Shaping an antibody against a Nocardia helix-turn-helix protein

Our target was a Cro/C1-type helix-turn-helix DNA-binding domain-containing protein from Nocardia, or possibly one domain of it. The site lay on a short loop and the helices to either side, with a more distant stretch of the chain folded in alongside.

Here is the target sequence: MVLRMDHLDEMVAKRVQHVLAKRGVALNDLVKHTGMPAAVLRRRLAAQGSFTLCELARIAAFAGCRTAELIPQTGRR

The binder was an antibody Fv, with a heavy chain (HC) and a light chain (LC), and it began like this: VH: QVQLVQSGAEVKKPGSSVKVSCKASGGTFSDNAFSWVRQAPGQGLEWMGSINLIFDIINYAQKFQGRVTITADESTSTAYMELSSLRSEDTAVYYCARVKIGRFDHWGQGTLVTVSS VL: DIQMTQSPSSVSASVGDRVTITCRASQGVGNFLNWYQQKPGKAPKLLIYATDKLQSGVPSRFSGSGSGTDFTLTISSLQPEDFATYYCQQGLTRSTFGQGTKVEIK

Folding the sequences together gives this model.
């Protein structure tokens, strides 16, 4: 297996960070608008556990982007 | 309440560099993002770039890429913008502003930079 | 970059008039559209954010509307302190400002 789950988690976390950075979003803003506890968000953003699709959808709705923009394109050459 | 205080006016020669400071107070500095916006005399507002201290990510406007450097010093709660290779058309008031969810809700008082021979 | 075009460039109006300023984006910006007021020699001041939300301390005579690419700032009854230049700004990506609309006394 060439692609590991923690590598995917890193790619997702970086995509989330870049989208949030463009908006000047603080962690407390994200906690407030997604309902995710700060400790959970810190772990997800550090690639220590995978975001769920529900979590990504909440983040995307808040950030004004599509959920698909937070997910890396898989397996394509 | 966040307050942003900028360094004083500067007069520069073409080809030199300028570094403008923006000291933040009222709140936690590292929980914020800051942008730099300039305004030439009689002209509109022009975004130069931003630093997001939450994620340590810096973005530059394409026009200024390669000439602008944005930094921050957390120990002094101060953001900096340095513009190199100055030209007369860089004469402007330079503002720092706090970025909150895409908007600039607090602004510094502005720093006039005059570039002349 | 997303281009922001304001209209009109200037408005000559009397106290009590309704003033409407429009802003068009070259592509959709969602609700990441903000409005600022700037008086001579002063920094801009945020008035409206997220298209239609009033910043704290801003009088209710200011309102915003629009969606996608077309946005409007309205001053329902112009006051003497409202003579200023107004800017729209998109906050979606690599922020850009409209060119400004100067509201002058008639």

Residues labelled HC or LC belong to the antibody and are numbered sequentially along each chain. Nothing was measured at the bench, so every structure and every effect on binding here was a model's prediction.

At the outset, HC Asn52, Phe55 and Ile57 gathered around target Ala21, while HC Ile54 rested on target Ala26. The third heavy-chain loop, CDR-H3, reached target Arg23, Asp29 and Phe62, and LC Phe32 and Leu92 also lay against that arginine.

We begin with HC D31N: a probable wash in predicted binding. The aspartate, in CDR-H1, only grazed target Ala26, and the asparagine did the same. With so little contact, the charge apparently mattered little in this setting, and the starting design remained the running best.

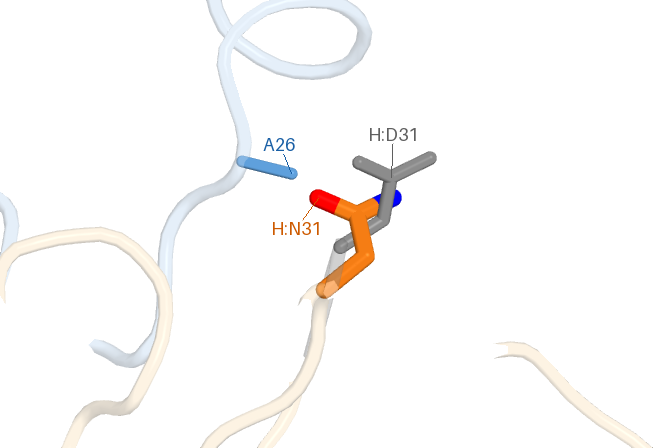
HC D31N is shown near target Ala26, with the old side chain in gray, the new one in orange and the target in blue. Here and below, any dashes link polar atoms that lie close in one sampled model; the text counts only contacts that most of the models share.

The mutant bearing HC I101G and HC G102Q was predicted to fall far below the running best. Both original CDR-H3 residues had made backbone hydrogen bonds to target Arg23, and the isoleucine had leaned on target Asp29 and Phe62. The mutant could not be placed reliably. Lost hydrophobic contact or crowding at the glycine position could have been responsible, but this pair did not separate them.

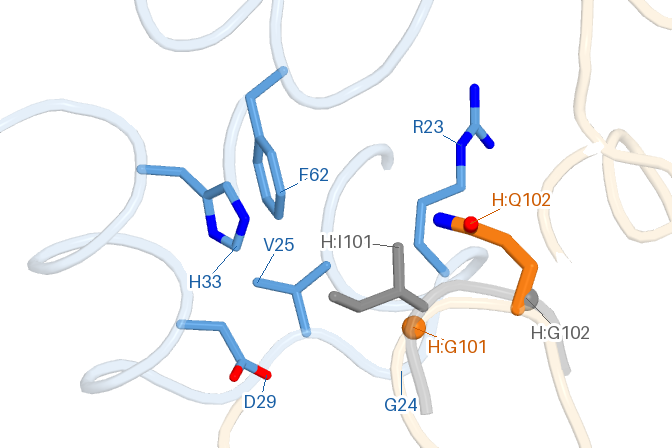
HC I101G and G102Q are laid onto the earlier design's pose, near target Arg23, Asp29, His33 and Phe62.

The HC I57L mutation decreased predicted affinity. In CDR-H2, the isoleucine had rested along a helix, against target Gln17, His18 and Ala21, and with leucine no dependable binding arrangement emerged. These side chains are equal in size and similarly hydrophobic, so the position of the branch may have mattered.

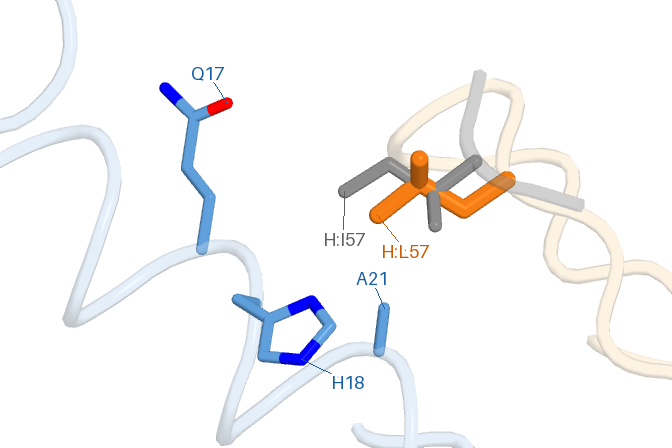
HC I57L is shown beside target Gln17, His18 and Ala21.

Next, HC F55L: a large predicted impairment. The phenylalanine had covered target Gln17, Leu20 and Ala21 on that same helix, whereas the mutant's position on the target was uncertain. With the neighbours it had in this design, the smaller leucine may have been unable to replace the ring's contact.

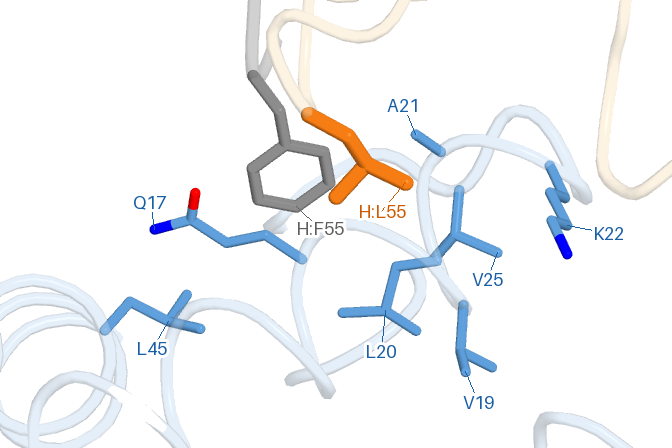
HC F55L is laid onto the earlier design's pose, with target residues including Gln17, Leu20, Ala21 and Leu45.

The binder bearing HC I101D was computed to underperform the running best. Isoleucine had lain against target Asp29 and Phe62 while its backbone bonded to target Arg23. There was no trustworthy structure for the mutant, but an aspartate here would plausibly be repelled by the target's carboxylate and offer little to the aromatic ring.

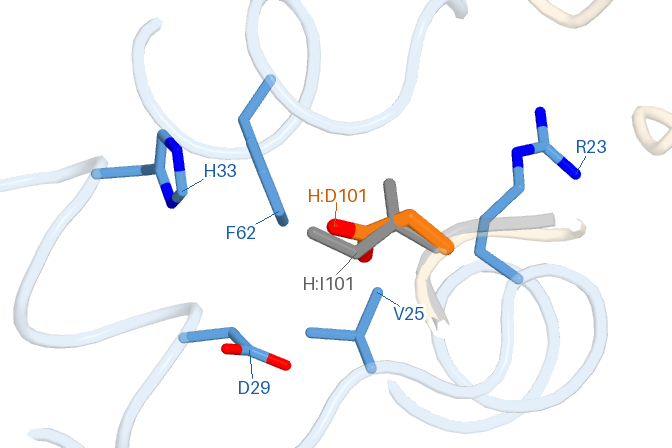
HC I101D is laid onto the earlier design's pose, near target Arg23, Asp29, His33 and Phe62.

Over in CDR-L3, the LC L92E mutation sharply decreased predicted affinity. Leucine had pressed against target Arg23 and hydrogen-bonded to it through the backbone. You might expect glutamate to pair with an arginine, yet no convincing complex emerged. My reading is that nonpolar contact along the arginine was worth more here than an opposite charge.

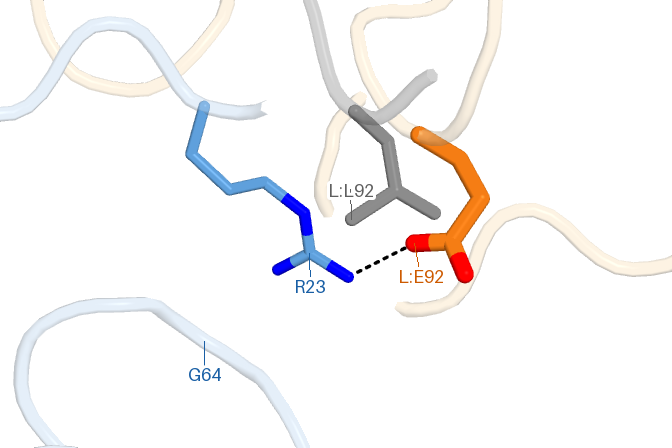
LC L92E is shown with target Arg23 and Gly64.

Then LC F32G: a severe impairment, by prediction. This CDR-L1 ring had spanned target Arg23, Ala63 and Gly64, and without it the binder had no well-defined placement. Glycine removes the whole side chain and loosens the backbone, so it probably left that patch uncovered.

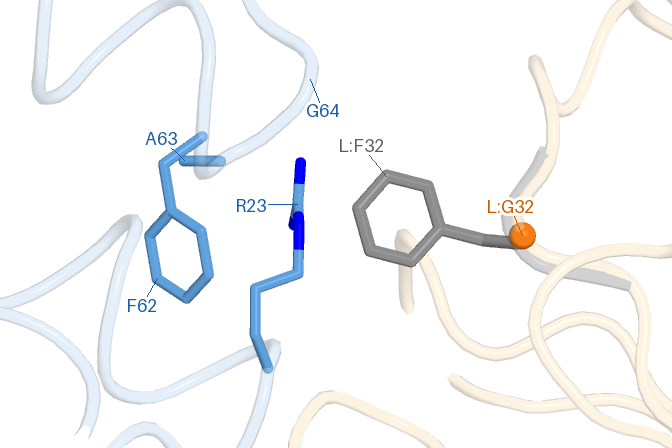
LC F32G is laid onto the earlier design's pose, beside target Arg23, Phe62, Ala63 and Gly64.

The mutant carrying HC I54L and HC K100T was predicted to perform like the running best, and was not kept. Leucine retained the contact with target Ala26 and added Leu27. Threonine gave up the lysine's salt bridge to target Asp29, only brushing that residue and Gly24. Elsewhere, HC Asp31 gained contact with target Leu27 and a salt bridge to Arg42, and HC Ile101 gained a backbone bond to target Gly24. Gains and losses may simply have cancelled.

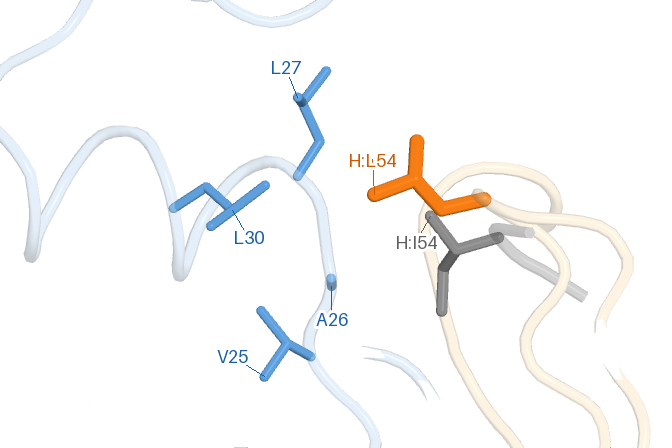
HC I54L is shown with target Val25, Ala26, Leu27 and Leu30.

The HC I54F mutation increased predicted affinity, and this mutant became the running best. Where isoleucine had touched target Ala26, phenylalanine reached Leu27 as well, and nearby HC Asn52 gained a hydrogen bond to the backbone of target Val25. A broad hydrophobic ring seemed to suit this nonpolar junction of loop and helix.

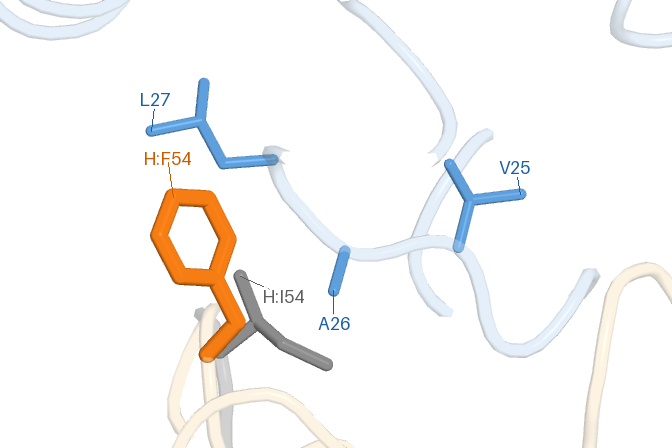
HC I54F is shown with target Val25, Ala26 and Leu27.

On that new background came HC F54V with HC G102E: a probable impairment in modelled binding. The binder sat differently on the target. Valine merely skimmed target Leu27, losing the ring's hold on it and Ala26, while glutamate lay loosely by target Lys14 and His18, without the glycine's backbone bond to Arg23. Either mutation could have caused the shift.

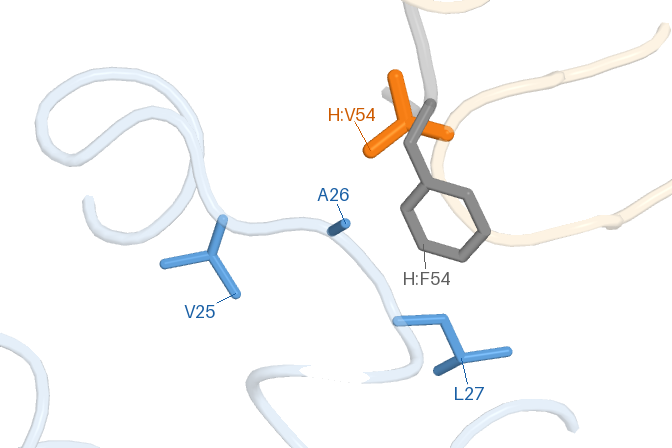
HC F54V is shown with target Val25, Ala26 and Leu27.

The binder bearing HC N52Y and HC K100H was predicted to outperform the running best, and both mutations were carried forward. Asparagine had touched target Ala21 and bonded to the Val25 backbone; tyrosine bonded to the Ala21 backbone and spread across Ala21, Gly24 and Val25. Histidine stayed against target Asp29, exchanging the salt bridge for a hydrogen bond.

The neighbours adjusted too. HC Asp31 gained a backbone bond to target Asn28 and a salt bridge to Arg42, and HC Phe54 traded target Ala26 for Arg42. HC Ala33 let go of target Gly24, as HC Phe55 did of target Ala21. The tyrosine's wider coverage is an appealing explanation, but neither mutation was tried alone.

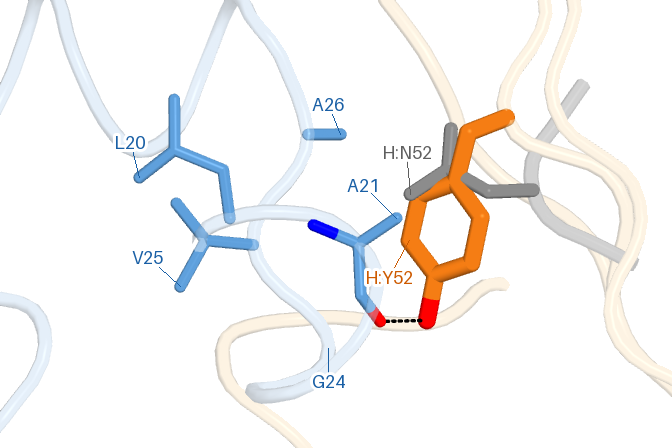
HC N52Y is shown with target Leu20, Ala21, Gly24, Val25 and Ala26.

The HC F55L mutation now came up again, and it increased predicted affinity, giving a new running best. Phenylalanine had been touching target Gln17, Leu20 and Ala26; leucine kept the first two and reached Ala21 and Leu45. HC Phe54 exchanged target Arg42 for Leu20, HC Ser30 bonded to that arginine, and HC Ala33 met target Ala26. Meanwhile, HC Ile57 lost target His18, and HC Ile101 lost target His33.

Remember how badly this same mutation fared earlier. The binder had since acquired HC Tyr52, Phe54 and His100, and with two new rings nearby, a smaller side chain may have let CDR-H2 settle more closely.

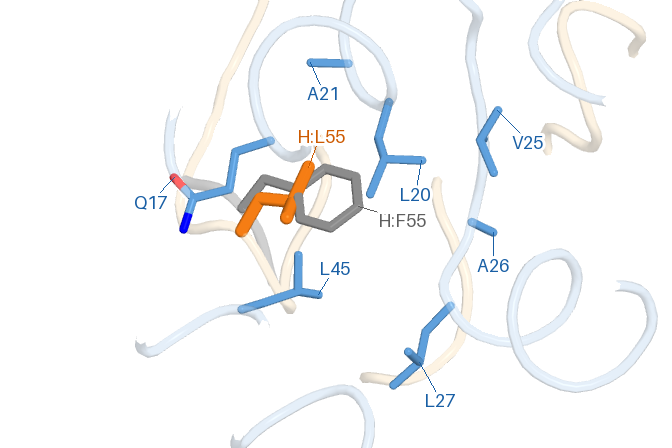
HC F55L is shown with target residues including Gln17, Leu20, Ala21, Ala26 and Leu45.

Next, LC F32R with LC G91P: a large predicted impairment. The ring that had covered target Arg23, Ala63 and Gly64 gave way to a positive charge close to Arg23. Glycine had grazed target Lys22 and Arg23, and proline grazed only Lys22. Among other shifts, HC Phe54 lost target Leu20 and Ala26, and HC Leu55 lost target Leu45. Charge repulsion was a likely contributor, although proline could also have distorted CDR-L3.

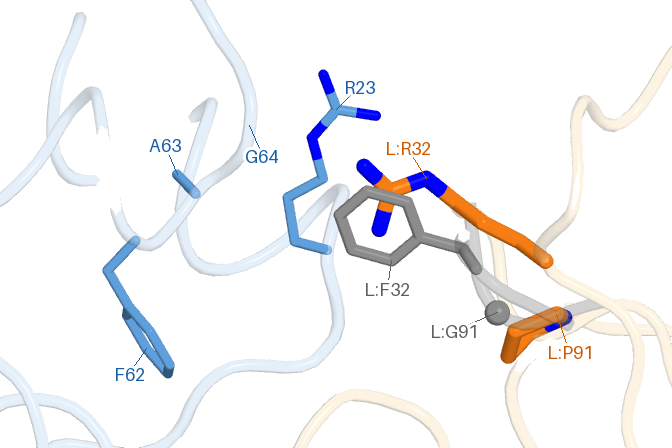
LC F32R and G91P are shown with target Arg23, Phe62, Ala63 and Gly64.

The mutant with LC G91S and LC T93D outperformed the running best in the predictions and took its place. Serine, like glycine, only brushed target Lys22 and Arg23, and aspartate lay against Lys22 as threonine had. Around them, LC Arg94 gained a backbone bond to target Lys22, HC Phe54 added target Val25, and HC Ile101 recovered target His33, while LC Phe32 lost target Ala63. An acid beside a lysine may have helped, but no salt bridge appeared, and the mutated residues' own contacts did not explain the gain.

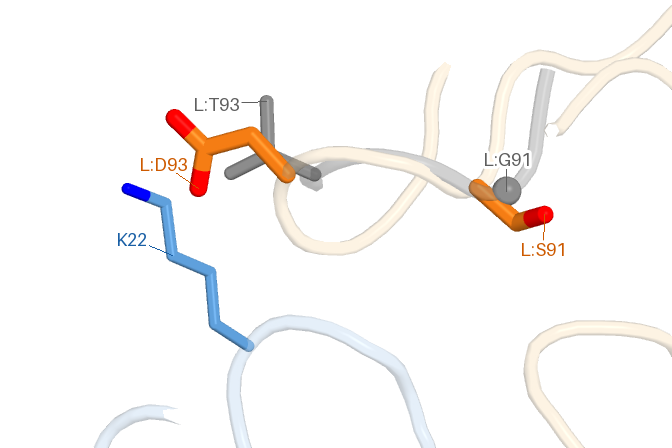
LC G91S and T93D are shown with target Lys22.

Together, HC G102S and LC T51A greatly decreased expected affinity. The glycine had been making backbone hydrogen bonds to target Arg23 and Gly24, whereas the threonine, in CDR-L2, had no consistent contact with the target. The mutant's placement was unresolved, so suspicion fell on the serine only because of where it sat.

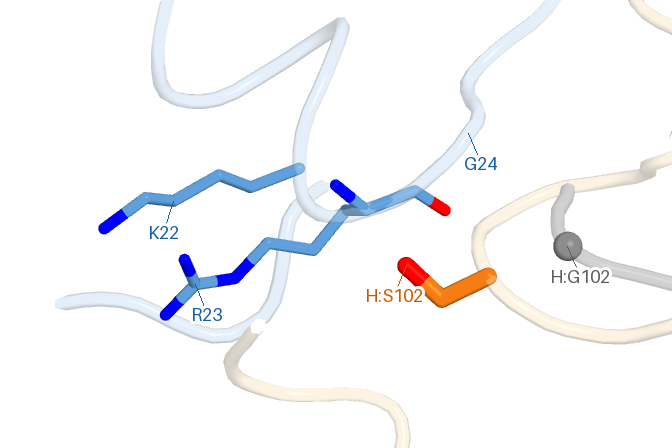
HC G102S is shown with target Lys22, Arg23 and Gly24.

Then HC G102S alone: again a large predicted impairment. No reliable complex emerged, so the serine was sufficient to do the damage. Bonding to the backbone of target Arg23 and Gly24 probably required a close approach, or a backbone shape, that left no room for even a small side chain.

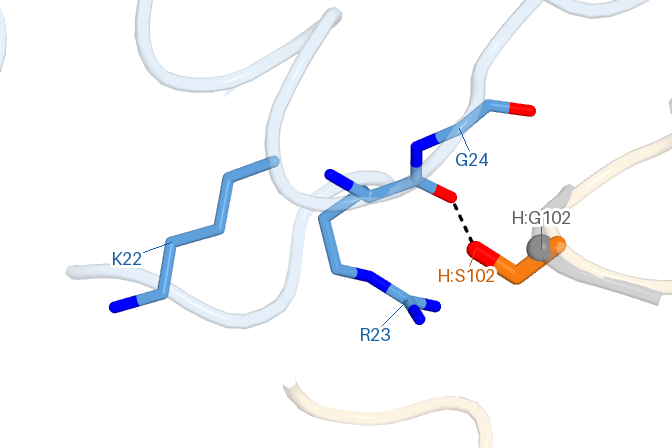
HC G102S, as a single mutation, is shown with target Lys22, Arg23 and Gly24.

The overall best design therefore carried HC N52Y, I54F, F55L and K100H, along with LC G91S and T93D. It was predicted to bind far better than the starting design, and its interface was modelled with confidence.

Here is its sequence: VH: QVQLVQSGAEVKKPGSSVKVSCKASGGTFSDNAFSWVRQAPGQGLEWMGSIYLFLDIINYAQKFQGRVTITADESTSTAYMELSSLRSEDTAVYYCARVHIGRFDHWGQGTLVTVSS VL: DIQMTQSPSSVSASVGDRVTITCRASQGVGNFLNWYQQKPGKAPKLLIYATDKLQSGVPSRFSGSGSGTDFTLTISSLQPEDFATYYCQQSLDRSTFGQGTKVEIK

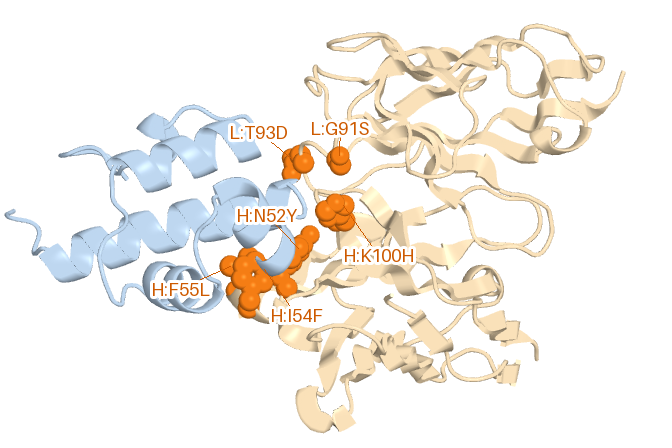
The whole final complex is shown with the target in pale blue, the binder in pale orange and the side chains that differ from the start as orange spheres.

So what did this target want from a binder? The predictions favored hydrophobic cover from target Gln17 through Leu27, reaching to Leu45. That came from aromatic HC Tyr52 and Phe54 beside aliphatic HC Leu55 and Ile57, with the caution that Leu55 helped only after other heavy-chain changes. They favored a close backbone fit at target Arg23 and Gly24, using HC Gly102 next to a hydrophobic HC Ile101, and nonpolar LC Phe32 and Leu92 against the arginine. Polar partners completed the site, though their separate worth was not established: HC Ser30 and Asp31 at target Arg42, HC His100 at target Asp29, and LC Asp93 at target Lys22.

The predictions argued against replacing HC Gly102, putting an acid at HC position 101, swapping HC Ile57 for leucine, or stripping the ring from LC Phe32. They also disfavored the mutants that brought a charge, of either sign, into the light-chain positions covering target Arg23.